A binder at this site has to cover exposed hydrophobic side chains while also satisfying the carboxylates scattered among them, which are costly to bury without a partner. The target is a metal-binding protein from Cyanobacteriota, the site is mostly helical, and the binder is a 119-residue nanobody, numbered sequentially rather than by an antibody scheme. All structures and binding outcomes here are computational estimates, and none has been measured.

Target sequence: MAQHVLIVCEACGSDKKTPGDTPGKRLMRQLQVLHQQWPRRAELDLETTGCLCVCDRPCAIAFVGTHKPSFLFGDLSPETSAEDLLIAAELYLDKADGMVPAYDLPLPLRSRRIARIPAAP

Starting nanobody: QVQLQESGGGLVQAGGSLRLSCAASGITISDYMVAWYRQTPGKQRERIAIIYPSGSIHYVDSVKGRFTISRDDAKNTMYLQMNSLIPEDTAVYYCNLYTIGDLRISDFWGRGTQVTVSS

Predicted structure:
Amino acid sequence: MAQHVLIVCEACGSDKKTPGDTPGKRLMRQLQVLHQQWPRRAELDLETTGCLCVCDRPCAIAFVGTHKPSFLFGDLSPETSAEDLLIAAELYLDKADGMVPAYDLPLPLRSRRIARIPAAP
Amino acid sequence: QVQLQESGGGLVQAGGSLRLSCAASGITISDYMVAWYRQTPGKQRERIAIIYPSGSIHYVDSVKGRFTISRDDAKNTMYLQMNSLIPEDTAVYYCNLYTIGDLRISDFWGRGTQVTVSS
Repeated sequence: MAQHVLIVCEACGSDKKTPGDTPGKRLMRQLQVLHQQWPRRAELDLETTGCLCVCDRPCAIAFVGTHKPSFLFGDLSPETSAEDLLIAAELYLDKADGMVPAYDLPLPLRSRRIARIPAAP
Repeated sequence: QVQLQESGGGLVQAGGSLRLSCAASGITISDYMVAWYRQTPGKQRERIAIIYPSGSIHYVDSVKGRFTISRDDAKNTMYLQMNSLIPEDTAVYYCNLYTIGDLRISDFWGRGTQVTVSS
């Protein structure tokens, strides 16, 4: 079975006043609440990473799937993006080639995709 | 009170067509993802078609090219056009409204309509 993962940057947008509760960590908690209820949860792993090299555009996430291009998103609200990201995950899973046109994304995500990284040969 | 009611099921010969309808009351379908599922006895329900909020449509491979999902927001009704039916399509068909909001996944189900395809 092809493996898919949603990777959340937990370090981006860190505030020295509250270093343990970054925007990325808040977003991950919301994703976990939805993921636990989601019938397709076995098809997508949720993971964190320390950095996706877009620290000036928090929150940042990446969709990665076997034989699919990877997609980097930034400027995501930690409080409101989790639901739209789960819809985007369903689209990413459903597209066999992983190519999700911008029109198919939830409206708040359409302008926040930063990069497409082609699948490894 | 939300109610979804399927209609249009029945017995049909292989190669035939049916059009399923699902009328919604107590809810406006325009902001929901709409989907059709089917279930054979002893198996889990399978989602066979979905319309996402953007209007993007996905079908499972077993029905792609033969089935068409659609919605009529003015009539608050969704449809499944089923062409080139085969005996393997025999199942109870359910309409489904699906939404994600307030950190909850919520859905509404119809009571199902039987489709039987004879050879």

In the starting model, CDR3 lies across target Q30, L34, Q37, W38, E83 and L86, and reaches E90. CDR2 meets target E90, L91, D94 and D104, while framework R47 forms salt bridges with E90 and D94. Replacements are always in the binder, and each candidate is built on and compared with the incumbent, the best design so far.

The first candidate is H58R/D102N. In CDR2, H58 rests against target D94 and hydrogen-bonds to its backbone; in CDR3, D102 bonds through its own backbone to target E83. The pair is a poorer predicted binder. N102 keeps the backbone bond, but R58 only grazes D94, so the lost histidine contact may be the cost.

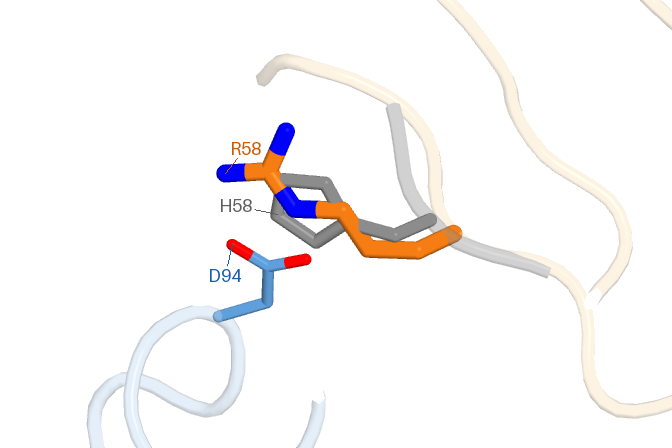
H58R beside target D94, with the old side chain gray, the new one orange and target residues blue. Only one of the repeated predictions is pictured each time, with dashes for its possible hydrogen bonds; the description keeps to bonds found in a majority of the models.

S56G/R104D removes a serine that hydrogen-bonds to target D104 and reverses the charge of binder R104, which just brushes target L34 and Q37. Predicted affinity decreases sharply. No reliable binding geometry emerges, so I can only suggest that losing the bond, or adding acid near an acidic surface, is responsible.

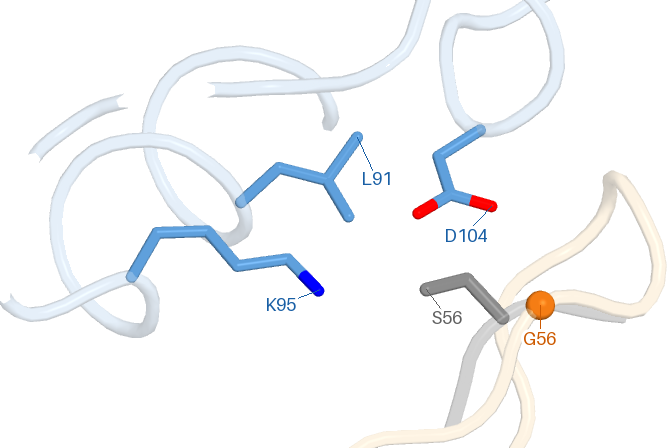
S56G with target L91, K95 and D104.

G101K adds a side chain to a CDR3 position that hardly meets target E83. This is a better predicted binder and becomes the incumbent. The lysine makes no firmer contact than the glycine did. Longer-range attraction to E83 or a less flexible loop could account for the gain.

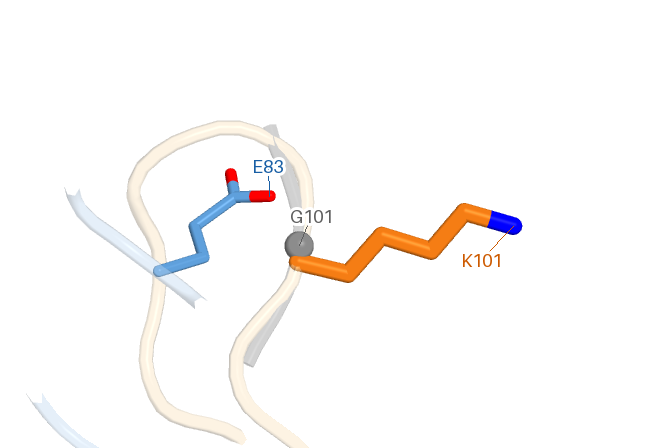
G101K near target E83.

Y98Q/D102K/I105G alters several CDR3 contacts. Y98 lies against target E90 and hydrogen-bonds to it, D102 has its backbone bond to the like-charged E83, and I105 covers L34, Q37 and W38. The combination is predicted to be severely damaging. The complex cannot be modelled with confidence; stripping away both the ring and the isoleucine is a plausible cause, though neither is isolated.

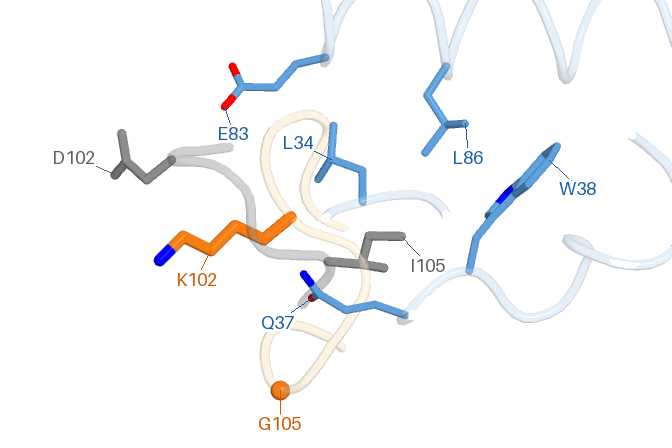
I105G and D102K, laid onto the earlier design's pose, with target L34, Q37, W38, E83 and L86.

I105T changes only the isoleucine, which besides covering target L34, Q37 and W38 makes a backbone bond to Q37. It is predicted to bind far worse. Threonine keeps that bond and adds one to the Q37 backbone, but no longer packs against L34 or W38. Elsewhere, binder Y98 gains contact with target P39 and binder Y52 loses its bond to E90. An extra hydrogen bond apparently cannot repay the lost hydrophobic cover.

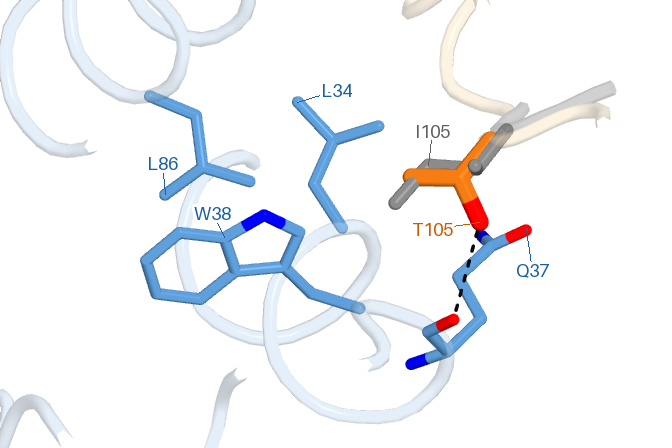
I105T among target L34, Q37, W38 and L86.

P53Y/S56L/H58R reworks CDR2, where P53 touches target I87, S56 bonds to target D104 and H58 rests on D94. Predicted affinity increases, and all three replacements are carried forward. Y53 stays on I87, L56 packs against L91 and D104, and R58 now forms a salt bridge with D104. Binder Y52 gains I87 while giving up its packing on E90 and its bond to D94, and S54 loses its bond to the target D104 backbone.

The likely benefit is more hydrophobic burial, with arginine taking over as the carboxylate's partner. H58R made no such bridge in the first candidate, so its value seems to depend on its neighbours.

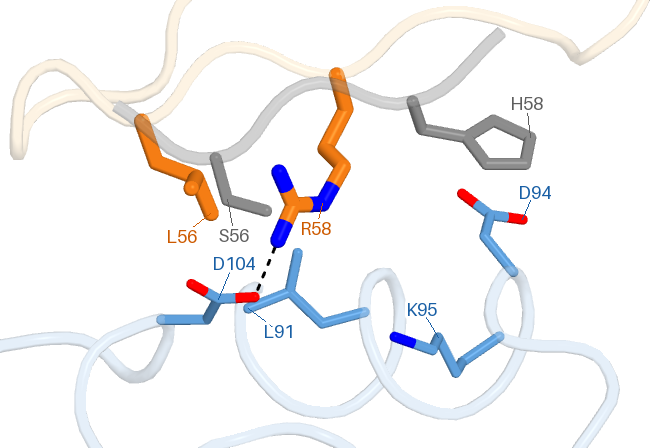
S56L and H58R with target L91, D94, K95 and D104.

T99R/S106T changes two CDR3 residues that have no consistent contact with the target. The pair is predicted to be advantageous and joins the incumbent. Neither new residue engages the target either, but binder Y98 gains a hydrogen bond to target W38. An effect on loop shape or overall charge is possible; the direct contacts do not explain it.

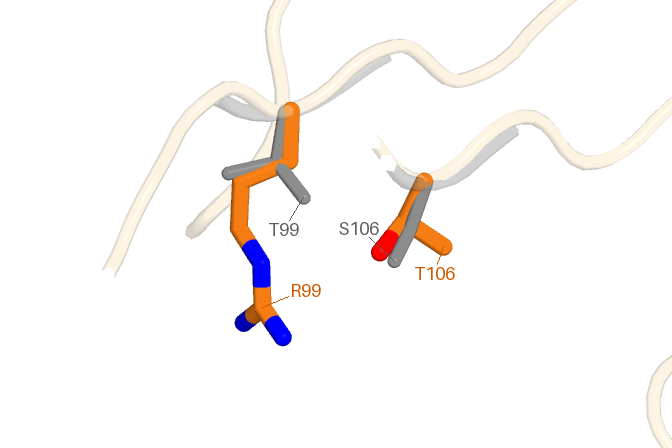
T99R and S106T, with no target residue close enough to be drawn.

R104K exchanges one basic side chain for another at the binder position skimming target L34 and Q37. Predicted affinity is essentially unchanged, and the incumbent stays. Lysine is just as peripheral, suggesting that the guanidinium has no specific job.

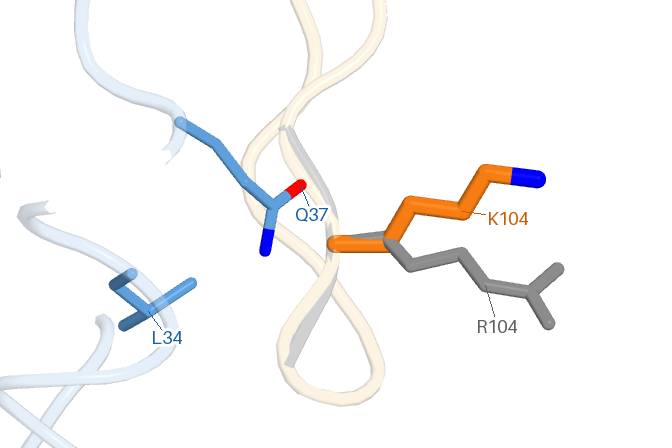
R104K near target L34 and Q37.

Next comes Y52R/Y98V/L103V. Y52 lies on target I87 and L91 and bonds to E90, Y98 bonds to W38 and E90, and L103 covers Q30 and L34 while its backbone bonds to Q37 and E83. This is a much poorer predicted binder. No dependable pose is found, probably because both partners of E90 and much nonpolar surface disappear together.

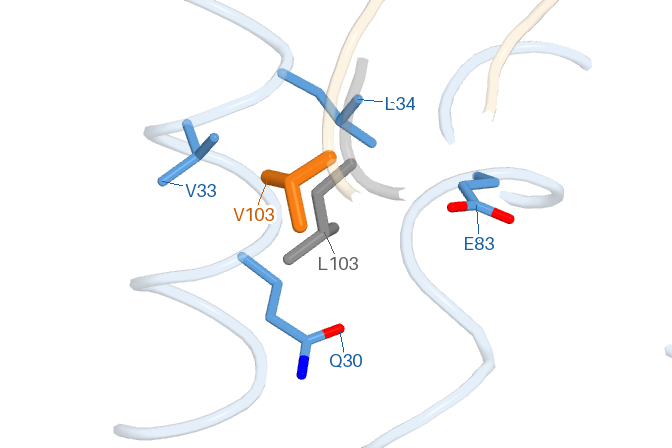
L103V, laid onto the earlier design's pose, with target Q30, V33, L34 and E83.

Y52W/D102V puts a larger ring in place of the tyrosine on target I87, E90 and L91, and a valine where the backbone bonds to E83. It is expected to hurt badly. Again the model gives no trustworthy arrangement. Tryptophan lacks the phenolic hydroxyl and may not fit, but a β-branched valine could also distort CDR3.

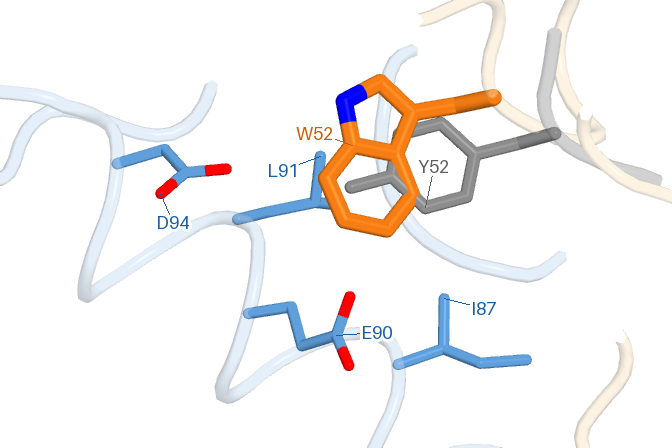
Y52W with target I87, E90, L91 and D94.

L56S/K101E restores serine where leucine lies against target L91 and D104, and reverses the charge on the fringe of E83. Predicted affinity decreases. S56 regains its bond to D104 but lacks the L91 contact, E101 remains marginal, and binder Y98 loses its bond to W38. Less burial and repulsion from E83 may both contribute, the latter fitting the earlier gain from lysine.

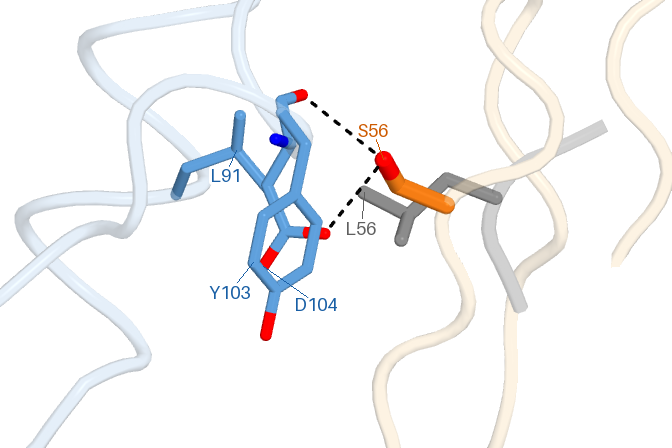
L56S with target L91, Y103 and D104.

R104M removes the charge from the binder residue at the edge of target L34 and Q37. It is predicted to be tolerated, with no gain, so arginine remains. Methionine makes the same glancing contact, and positive charge therefore looks dispensable here.

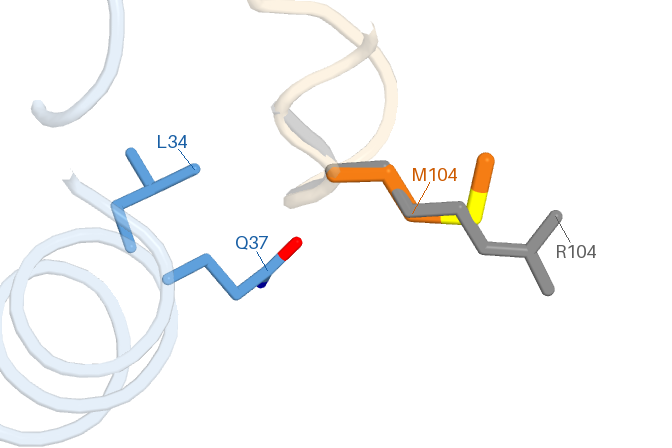
R104M near target L34 and Q37.

In Y53H/L103F, the outgoing tyrosine sits on target I87 and the leucine on Q30 and L34. The candidate is predicted to bind worse. H53 has no lasting contact, although binder I100 picks up I87. F103 retains Q30 and the backbone bonds but loses L34. Poorer cover of the hydrophobic patches by either replacement could explain the result.

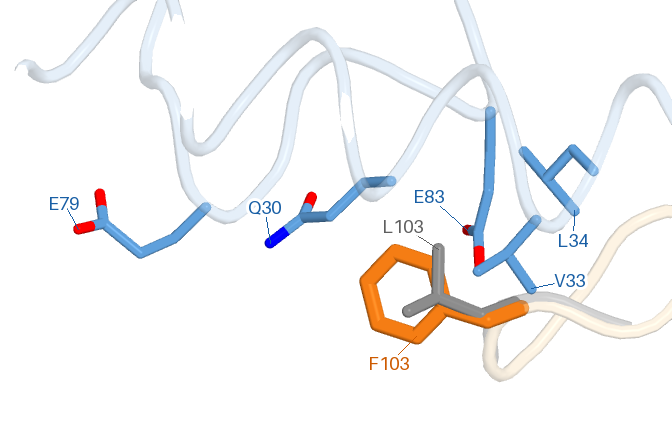
L103F with target Q30, V33, L34, E79 and E83.

L56E/R58K/R104K replaces the leucine on target L91 and D104, the arginine bridging to that same aspartate, and the peripheral CDR3 arginine. The predicted affinity decreases steeply. E56 reaches target R110 with a salt bridge, but leaves L91 and sits near the like-charged D104. K58 keeps its bridge while approaching target K95, and the binder's Y52 bond to E90 and Y98 bond to W38 both vanish. Since R104K alone was neutral, the CDR2 changes are the likelier cause.

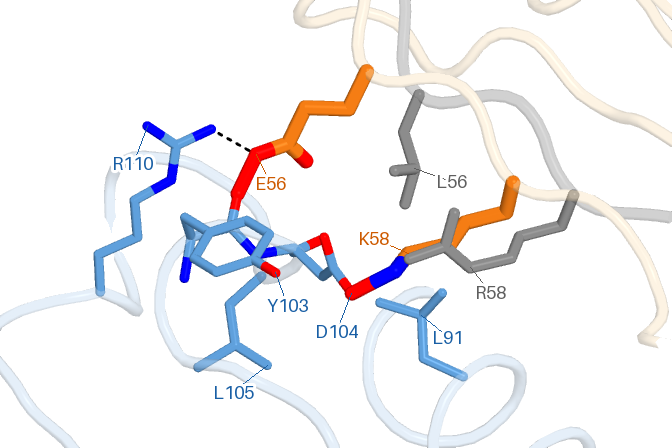
L56E and R58K with target L91, Y103, D104, L105 and R110.

Y52V/L56S shrinks both CDR2 residues that pack against target L91, the tyrosine also meeting I87 and E90 and the leucine D104. This is predicted to be very damaging. V52 makes no stable contact, S56 bonds to D104, and binder Y98 lets go of W38. L56S cost less when paired with K101E, which points toward the tyrosine without proving it.

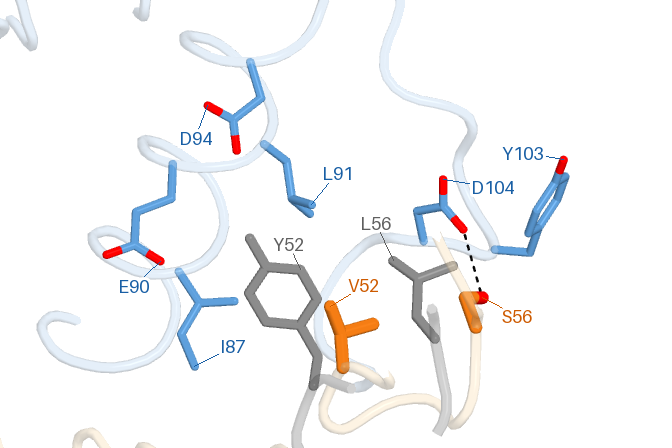
Y52V and L56S with target I87, E90, L91, D94, Y103 and D104.

I100Y/L103T/I105Y replaces the aliphatic CDR3 residues that surround target L34; I100 also touches E83 and L86, L103 touches Q30, and I105 touches Q37 and W38. The result is a poorer predicted binder. Y100 bonds to W38 and E90 and reaches I87, T103 gains V33, and Y105 gains P39. Yet none packs against L34, and the Y52 bond to E90 and Y98 bond to W38 are gone. The new contacts seem worth less than those displaced.

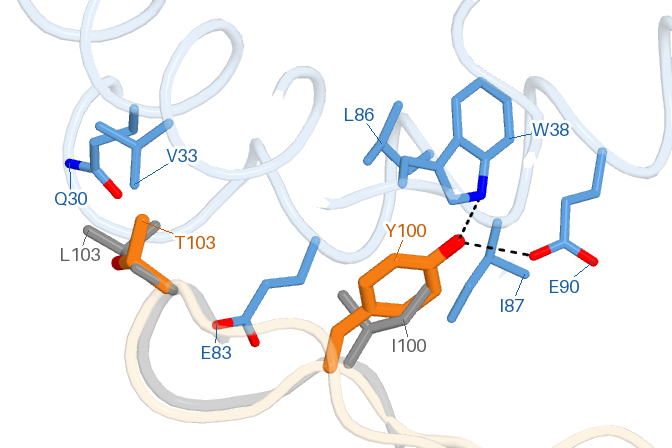
I100Y and L103T with target Q30, V33, W38, E83, L86, I87 and E90.

K101R/D102Y alters the residues beside target E83, one scarcely in contact and the other bonded through its backbone. Predicted binding is about level, and the incumbent is retained. Both interactions persist, consistent with position 101 keeping its charge and position 102 contributing mainly main chain.

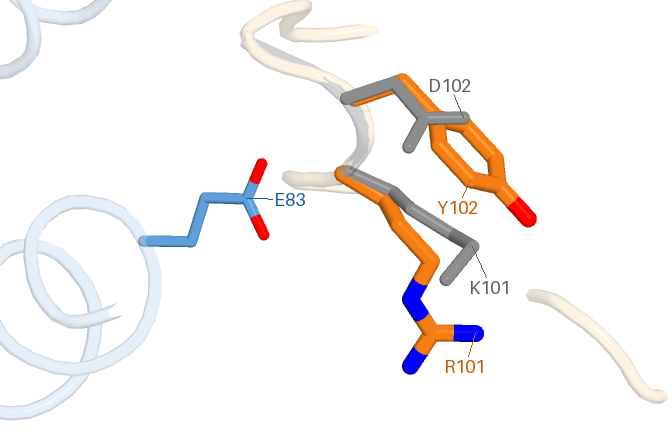
D102Y and K101R near target E83.

Y52Q/L103I puts an amide in place of the ring on target I87, E90 and L91, and an isomer in place of the leucine on Q30 and L34. It is predicted to bind much worse. I103 preserves the leucine's contacts and adds V33, whereas Q52 only skims I87 and L91 and has no bond to E90. Binder L56 leaves L91, and R58 moves onto it, near the like-charged target K95. The lost tyrosine is the more probable cause.

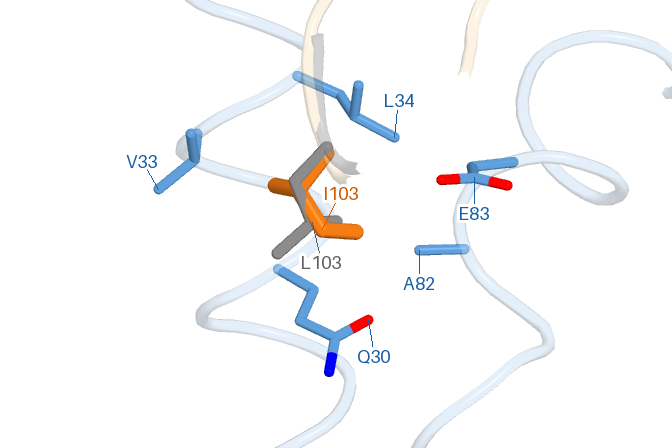
L103I with target Q30, V33, L34, A82 and E83.

The best design overall carries P53Y/S56L/H58R/T99R/G101K/S106T. It is a far better predicted binder than the start, with a confidently modelled interface.

Final nanobody: QVQLQESGGGLVQAGGSLRLSCAASGITISDYMVAWYRQTPGKQRERIAIIYYSGLIRYVDSVKGRFTISRDDAKNTMYLQMNSLIPEDTAVYYCNLYRIKDLRITDFWGRGTQVTVSS

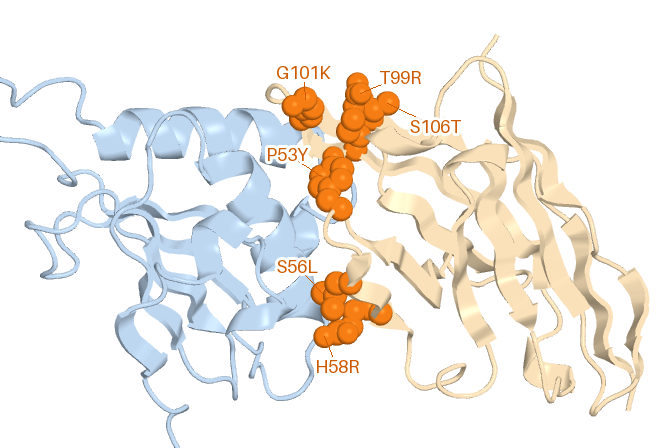
The final complex, with the target pale blue, the binder pale orange and side chains that differ from the start as orange spheres.

The predictions favor aliphatic side chains at binder 100, 103 and 105 around target L34, with the CDR3 backbone bonded to Q37 and E83. The clearest case is I105, where threonine alone is very costly to predicted binding. They also favor tyrosines at binder 52 and 98, which supply nonpolar surface and hydrogen bonds to target E90. Every candidate lacking either fares far worse, though always with other replacements present. Framework R47, never varied, also pairs with target E90 and D94.

In CDR2, the preferred set is Y53 on target I87, L56 on L91 and R58 paired with target D104. A basic residue suits binder 101, while binder 102 and 104 allow some variety, and R99 with T106 is favored for reasons the contacts leave open. The predictions argue against adding acid near the target's carboxylates, and against trading cover of L34, I87 or L91 for extra polar contacts.